Side-chain swaps in a nanobody against a DUF6922 domain-containing protein

The target, a DUF6922 domain-containing protein from the Parcubacteria group: MLNNETNKLPSSLRPLVWGLKWSELNISDDKEDIILGVINGGTVEDWKWLRTTYGEDTVRRVLENRLPNEIYPESKNLAKIFFSVNSFRNARRSAN

The starting nanobody, numbered sequentially along its chain: EVQLVESGGGLVQAGGSLRLSCVASGIILREHVIAWYRQPPGNERDWVATIILGITAYADSVKGRFTVSRDNAKNTLYLQMNSLEPEDTATYYCWDIRNRIWGQGTLVTVSS

Predicted starting complex, target first:
Amino acid sequence: MLNNETNKLPSSLRPLVWGLKWSELNISDDKEDIILGVINGGTVEDWKWLRTTYGEDTVRRVLENRLPNEIYPESKNLAKIFFSVNSFRNARRSAN
Amino acid sequence: EVQLVESGGGLVQAGGSLRLSCVASGIILREHVIAWYRQPPGNERDWVATIILGITAYADSVKGRFTVSRDNAKNTLYLQMNSLEPEDTATYYCWDIRNRIWGQGTLVTVSS
Repeated sequence: MLNNETNKLPSSLRPLVWGLKWSELNISDDKEDIILGVINGGTVEDWKWLRTTYGEDTVRRVLENRLPNEIYPESKNLAKIFFSVNSFRNARRSAN
Repeated sequence: EVQLVESGGGLVQAGGSLRLSCVASGIILREHVIAWYRQPPGNERDWVATIILGITAYADSVKGRFTVSRDNAKNTLYLQMNSLEPEDTATYYCWDIRNRIWGQGTLVTVSS
């Protein structure tokens, strides 16, 4: 259960969510942007932080709802192992 | 300044083995998510392998043949390539996801 607020966010996340206003960033409301930012540019500690903060299941579900081109190739298969991601959203399926 | 320098490429016969190195400066390698890519002649760069915390992921085409390892004292990442085939011929790069920095690459040529 997330009972933490913006003040608990590690400062290492700041460059990963640069398009958002840091002072208004909310760990719960902005979780999808935070997860994508970390997956695509985070350090080892940032990846560990995702797992402890949101839990593997939550991160998995967020990533599974993303198109493959939103996640760099170097992160895609690693996320499958680290967060048990099964597949990403297929653009062809989405068009249906 | 962050730099990645690949080395260890060369000419090798099919079925052979080769170990590539990626030496990092300006970062502590074990704190970063680092990937190996390769660019076959005339083609796009393809992802090969990624490492985080000692957890590794591999492209399907190299699973069971390639292994990533790291020497923290030397700030160096390795790619051990076994059972090489002609289709493994490429320039191999390491890539730091945080800084979006490529090395200059090292050429691997696998002859039949």

Every structure and every verdict on binding here is computed, not measured.

1. What happens when the binder takes L53V in CDR2 and I97F in CDR3? The variant is expected to be a weaker binder than the starting parent sequence. Leu53 originally rests against the target's Val44 and Lys48, and Ile97 against its Asn40. The variant has no reliable pose, so neither swap can be singled out.

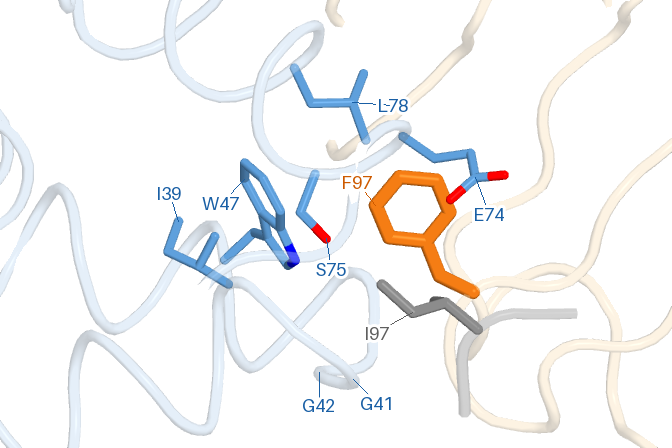
I97F beside the target's Gly41, Trp47 and Glu74, with the old side chain gray, the new one orange and target residues blue. In every panel, a dashed line is a polar contact in that particular model; the text goes by what most predictions agree on, which may be fewer bonds.

2. How does T50M in CDR2 fare? A weaker binder is expected. The binder's Thr50 hydrogen-bonds to the backbone of the target's Glu74 and lies against Glu74 and Leu78. Methionine is longer and has no hydroxyl to make that bond, a plausible cause, though its placement is uncertain.

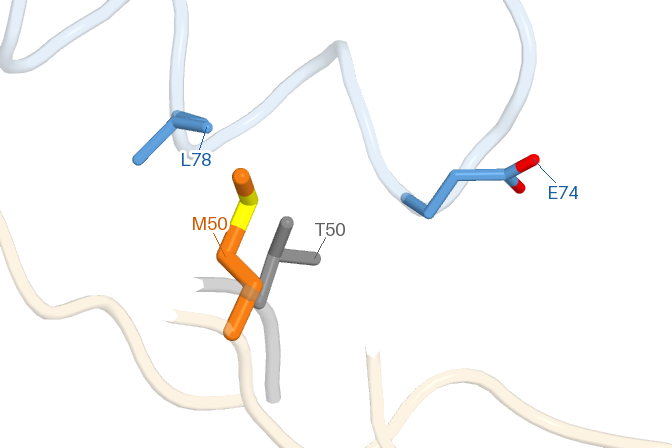
T50M, laid onto the earlier pose, with the target's Glu74 and Leu78.

3. What about R30V in CDR1 together with T50H? This pair is expected to bind more weakly. The binder's Arg30 only grazes the target's Val44, whereas Thr50 holds the Glu74 backbone. Suspicion therefore falls on the bulkier histidine, but the swaps come together and yield no trustworthy pose.

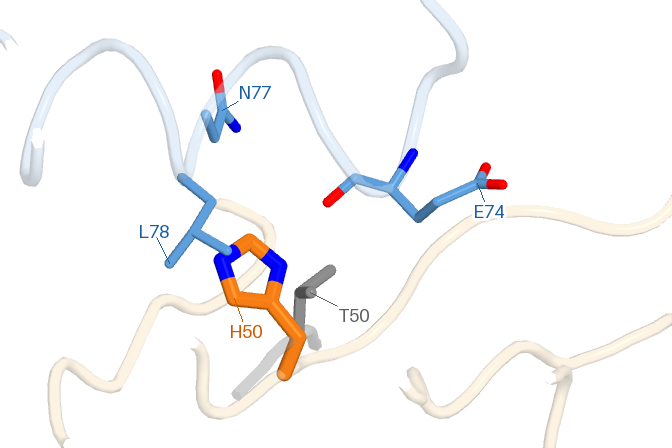
T50H, laid onto the earlier pose, with the target's Glu74, Asn77 and Leu78.

4. What does R98F do in CDR3? It is expected to make a weaker binder. Arg98 lies against the target's Thr43 and forms a salt bridge with its Asp46. Phenylalanine cannot be placed with confidence; a rigid, nonpolar ring may be a poor match for this polar spot.

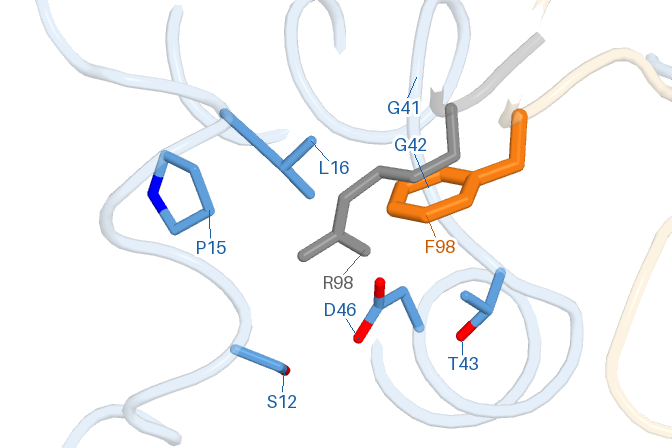
R98F near the target's Gly41, Gly42, Thr43 and Asp46.

5. How does L53A alone compare? Expected binding is about unchanged, and the parent sequence stays. Where leucine presses against the target's Val44 and Lys48, alanine just brushes them, which suggests that this packing contributes little.

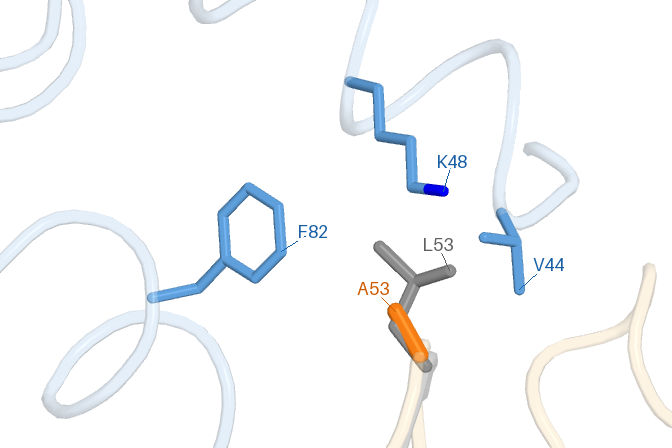
L53A with the target's Val44, Lys48 and Phe82.

6. What follows from R98S? The variant is expected to be a stronger binder and becomes the parent sequence. Serine gives up the salt bridge to the target's Asp46 and only skims Gly41, Gly42 and Thr43, so the contacts do not explain the gain. Taken with step 4, it suggests that a small polar side chain suits this target loop better than a large one.

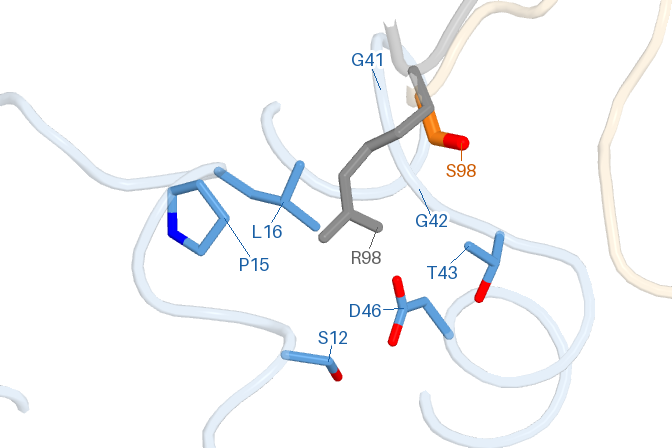
R98S near the target's Gly41, Gly42, Thr43 and Asp46.

7. What if I52Y in CDR2 is combined with S98A? A much weaker binder is expected. The binder's Ile52 sits in a hydrophobic patch formed by the target's Val44, Trp47, Leu78 and Phe82, while Ser98 makes only glancing contact. Tyrosine may be too bulky for the patch, but no dependable pose emerges, and the loss of serine's hydroxyl could also matter.

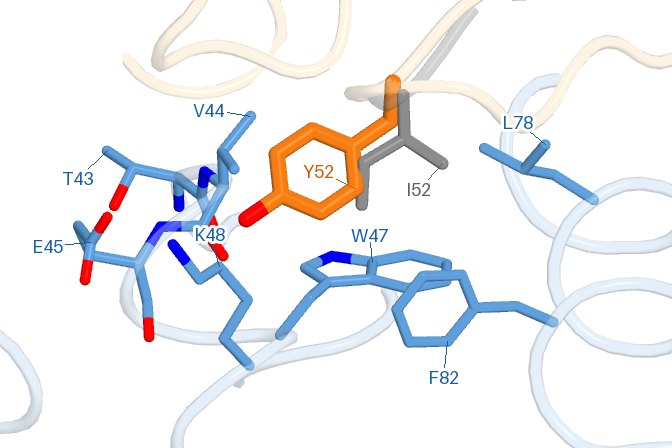
I52Y, laid onto the earlier pose, with the target's Val44, Trp47, Leu78 and Phe82.

8. And I52M by itself? This one is expected to be a stronger binder, and it is carried forward. Methionine keeps the target's Trp47, Leu78 and Phe82 but lets go of Val44. The binder's Leu53 also loses its packing with Phe82, and Ala57 with Leu78. These losses cannot account for the gain; perhaps a flexible, unbranched chain settles more comfortably against the aromatic rings.

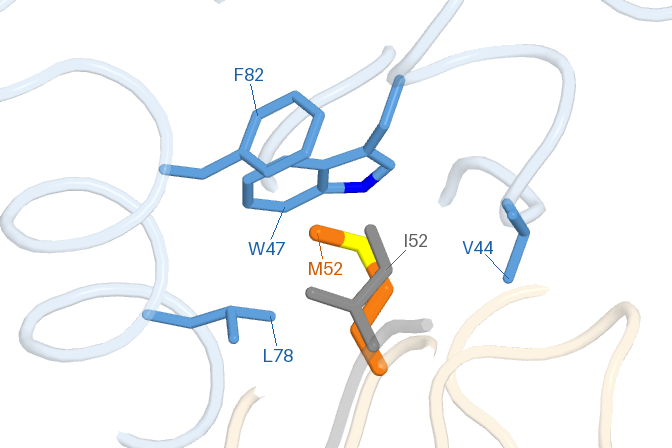
I52M with the target's Val44, Trp47, Leu78 and Phe82.

9. How does H32V in CDR1 turn out? It is expected to bind more weakly than the parent sequence. His32 lightly touches the target's Thr43 and Val44, and valine retains only the touch on Val44. The shorter side chain apparently cannot reach Thr43.

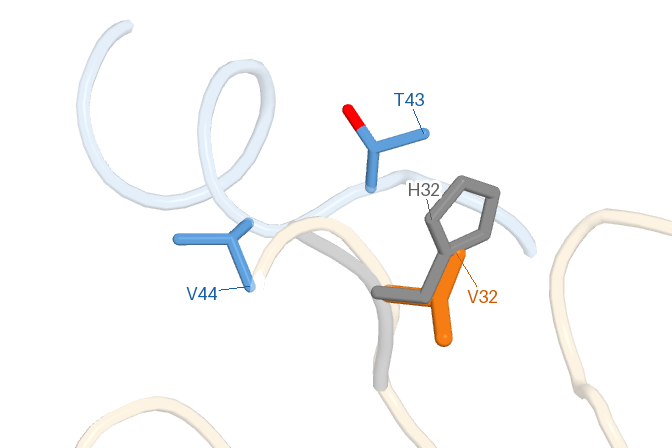
H32V with the target's Thr43 and Val44.

10. What comes of V33Y in CDR1 plus M52E? The expectation is a far weaker binder. The binder's Val33 and Met52 both have the target's Trp47 as a neighbor, and Met52 also meets Leu78 and Phe82. Burying a charge there is likely costly, and tyrosine may crowd the site, but the pose is unresolved and the two effects cannot be separated.

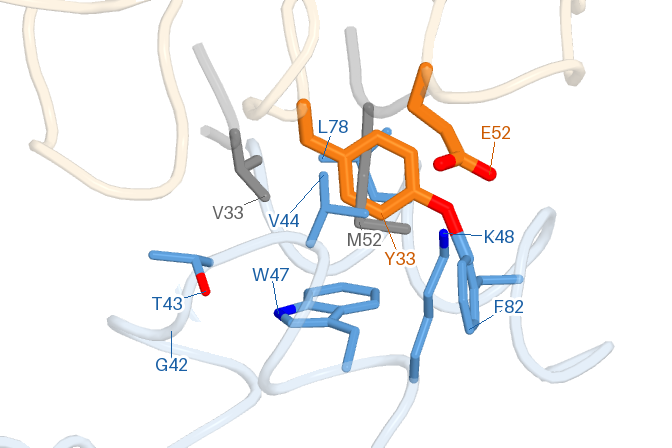
V33Y and M52E with the target's Val44, Trp47, Leu78 and Phe82.

11. What is the effect of H32Y in CDR1 with G54D in CDR2? Together they are expected to give a stronger binder, and both enter the parent sequence. Tyr32 packs against the target's Thr43, which histidine only grazes. Position 54 has no lasting target contact as either glycine or aspartate. The larger ring is the more visible explanation, although this step cannot exclude a contribution from Asp54.

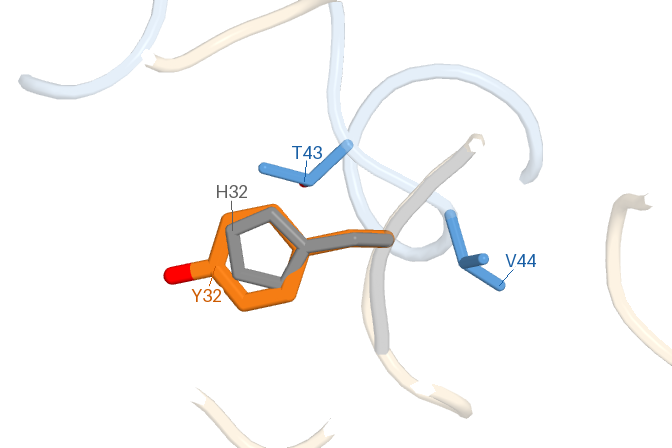
H32Y with the target's Thr43 and Val44.

12. What does A57W in CDR2 bring? It is expected to be a much weaker binder. Alanine rests on the target's Asn77; tryptophan keeps that contact, adds a hydrogen bond to Asn77 and reaches Ile81, while the binder's Thr50 gains packing with Leu78. However, the backbone hydrogen bond between the binder's Tyr58 and Asn77 disappears. Making room for the ring may disturb a close fit that is worth more than the added contacts.

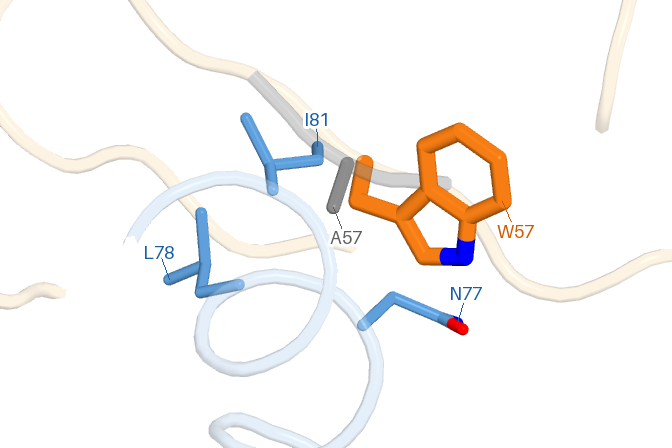
A57W with the target's Asn77, Leu78 and Ile81.

13. How do Y32P in CDR1 and R100S in CDR3 fare together? A far weaker binder is expected. Position 32 trades the target's Thr43 for Val44, and position 100 loses its faint contact with Asn40 and Tyr72. The whole pose shifts: the binder's Glu31, Ile34 and Trp47 gain packing on Thr43, Leu78 and Ile81, respectively. Meanwhile its Glu31 loses the backbone hydrogen bond to Val44, Tyr37 the hydrogen bond to Glu74, and Trp47 the contact with Pro73. Proline may distort CDR1, though its role is not isolated.

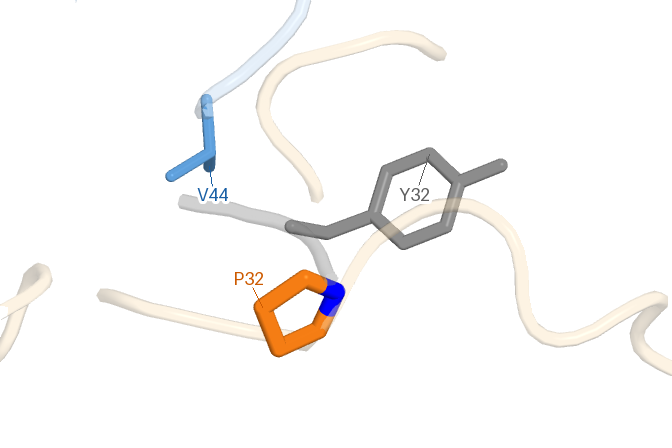
Y32P beside the target's Val44, with the old binder laid onto the new pose.

14. What about Y32S alone? It is expected to be a weaker binder. Serine loses the packing on the target's Thr43 and merely brushes Val44, and the backbone hydrogen bond from the binder's Tyr58 to Asn77 goes too. With Asp54 still present, this shows tyrosine outperforming serine and, like step 9, points to the value of reaching Thr43.

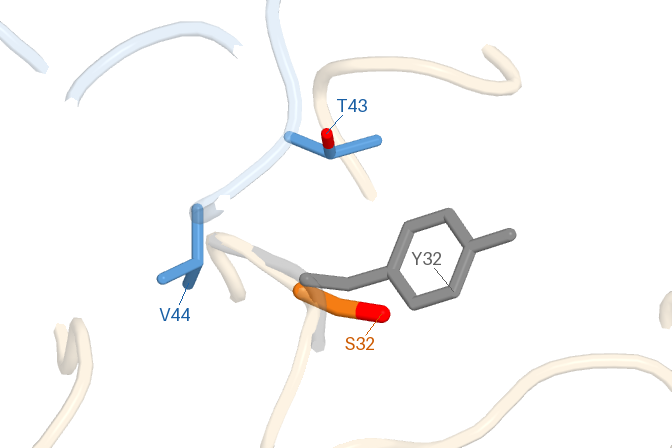
Y32S with the target's Thr43 and Val44.

15. Where does T50Y lead? To what is expected to be a much weaker binder. Thr50 bonds to the target's Glu74 backbone, while the tyrosine variant finds no convincing pose. Tyrosine also has a hydroxyl, but at the far end of a ring. With steps 2 and 3, this suggests a tight space that needs a short hydrogen-bond donor.

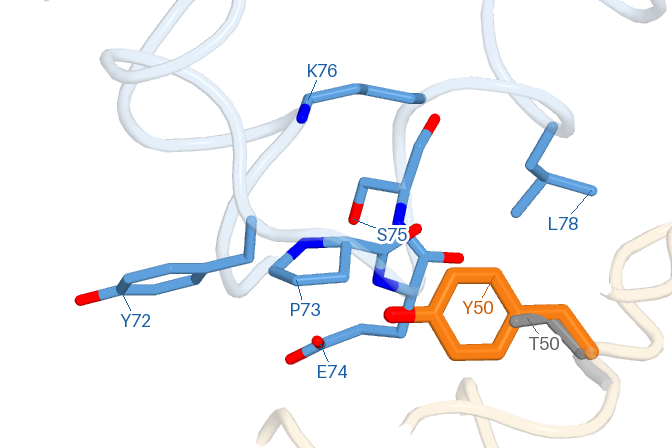
T50Y, laid onto the earlier pose, with the target's Pro73, Glu74, Ser75 and Leu78.

16. What results from R30D and V33T, both in CDR1? Binding is expected to be far weaker. Position 30 grazes the target's Val44 either way. Val33 lightly touches Gly42, Thr43, Val44, Trp47 and Leu78; threonine keeps only Val44 and Leu78, and the binder's Met52 gains packing on Val44. Such modest changes hardly explain so large a drop. A hydroxyl beside the hydrophobic patch, or the charge reversal, could be responsible.

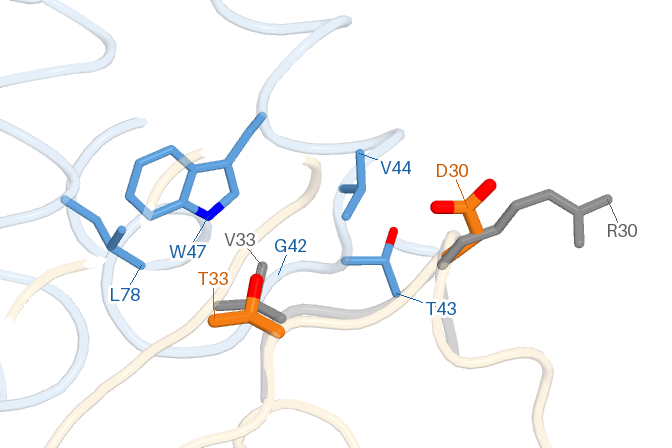
V33T and R30D with the target's Gly42, Thr43, Val44, Trp47 and Leu78.

17. What do I97L and S98L do in CDR3? The pair is expected to make a much weaker binder. In the parent sequence, Ile97 fits against the target's Gly41 and Glu74, and Ser98 skims Gly41 to Thr43. The variant has no credible pose. Leucine at 98 may repeat the trouble with bulk inferred in step 4, but the altered branching at 97 could matter too.

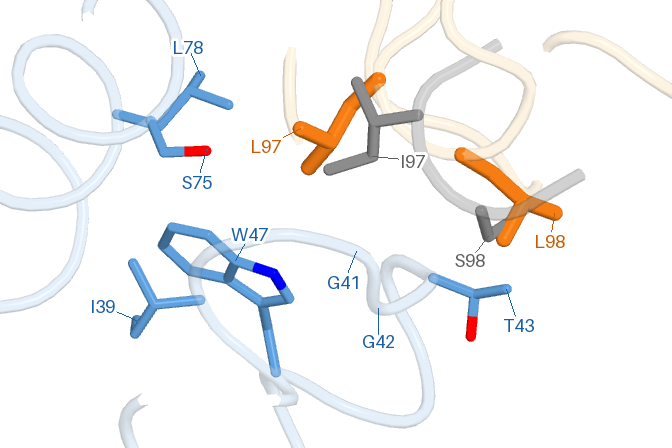
I97L and S98L with the target's Gly41, Gly42, Thr43 and Trp47.

The best design is the one from step 11, carrying H32Y, I52M, G54D and R98S. It has a confidently modelled interface and is expected to be a far stronger binder than the start: EVQLVESGGGLVQAGGSLRLSCVASGIILREYVIAWYRQPPGNERDWVATIMLDITAYADSVKGRFTVSRDNAKNTLYLQMNSLEPEDTATYYCWDISNRIWGQGTLVTVSS

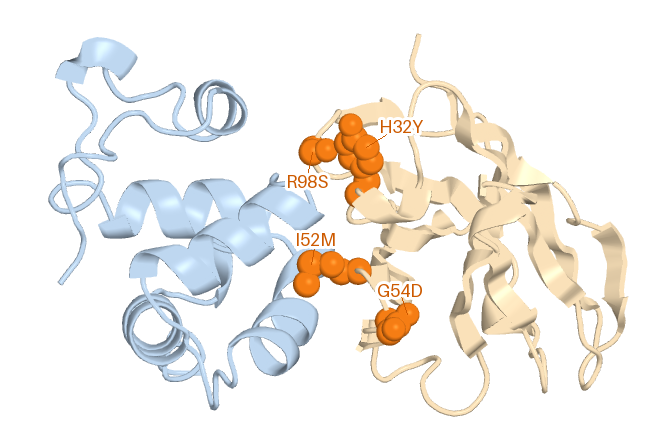
The final complex, with the target pale blue, the binder pale orange and the side chains that differ from the start as orange spheres.

Against this target, the predictions favor a polar anchor next to a hydrophobic patch. The target's Glu74 takes hydrogen bonds from the binder's Tyr37 and Trp95 and, through its backbone, from Thr50, with the binder's Trp47 and Ile97 packed alongside. Backbone hydrogen bonds also join the binder's Glu31 to the target's Val44, and Tyr58 to Asn77. The patch of target residues Trp47, Leu78, Ile81 and Phe82 is covered by the binder's Met52 and Ile55.

The favored side chains are a short hydroxyl-bearing one at 50, a flexible nonpolar one at 52, a ring that reaches the target's Thr43 at 32, and small ones at 57 and 98. Position 53 tolerates trimming to alanine. The predictions argue against bulk at 50, 57 and 98 and against small residues at 32. More tentatively, since the evidence comes from paired swaps, they discourage charge or a large ring at 52, proline at 32, and replacing Val33 or Ile97.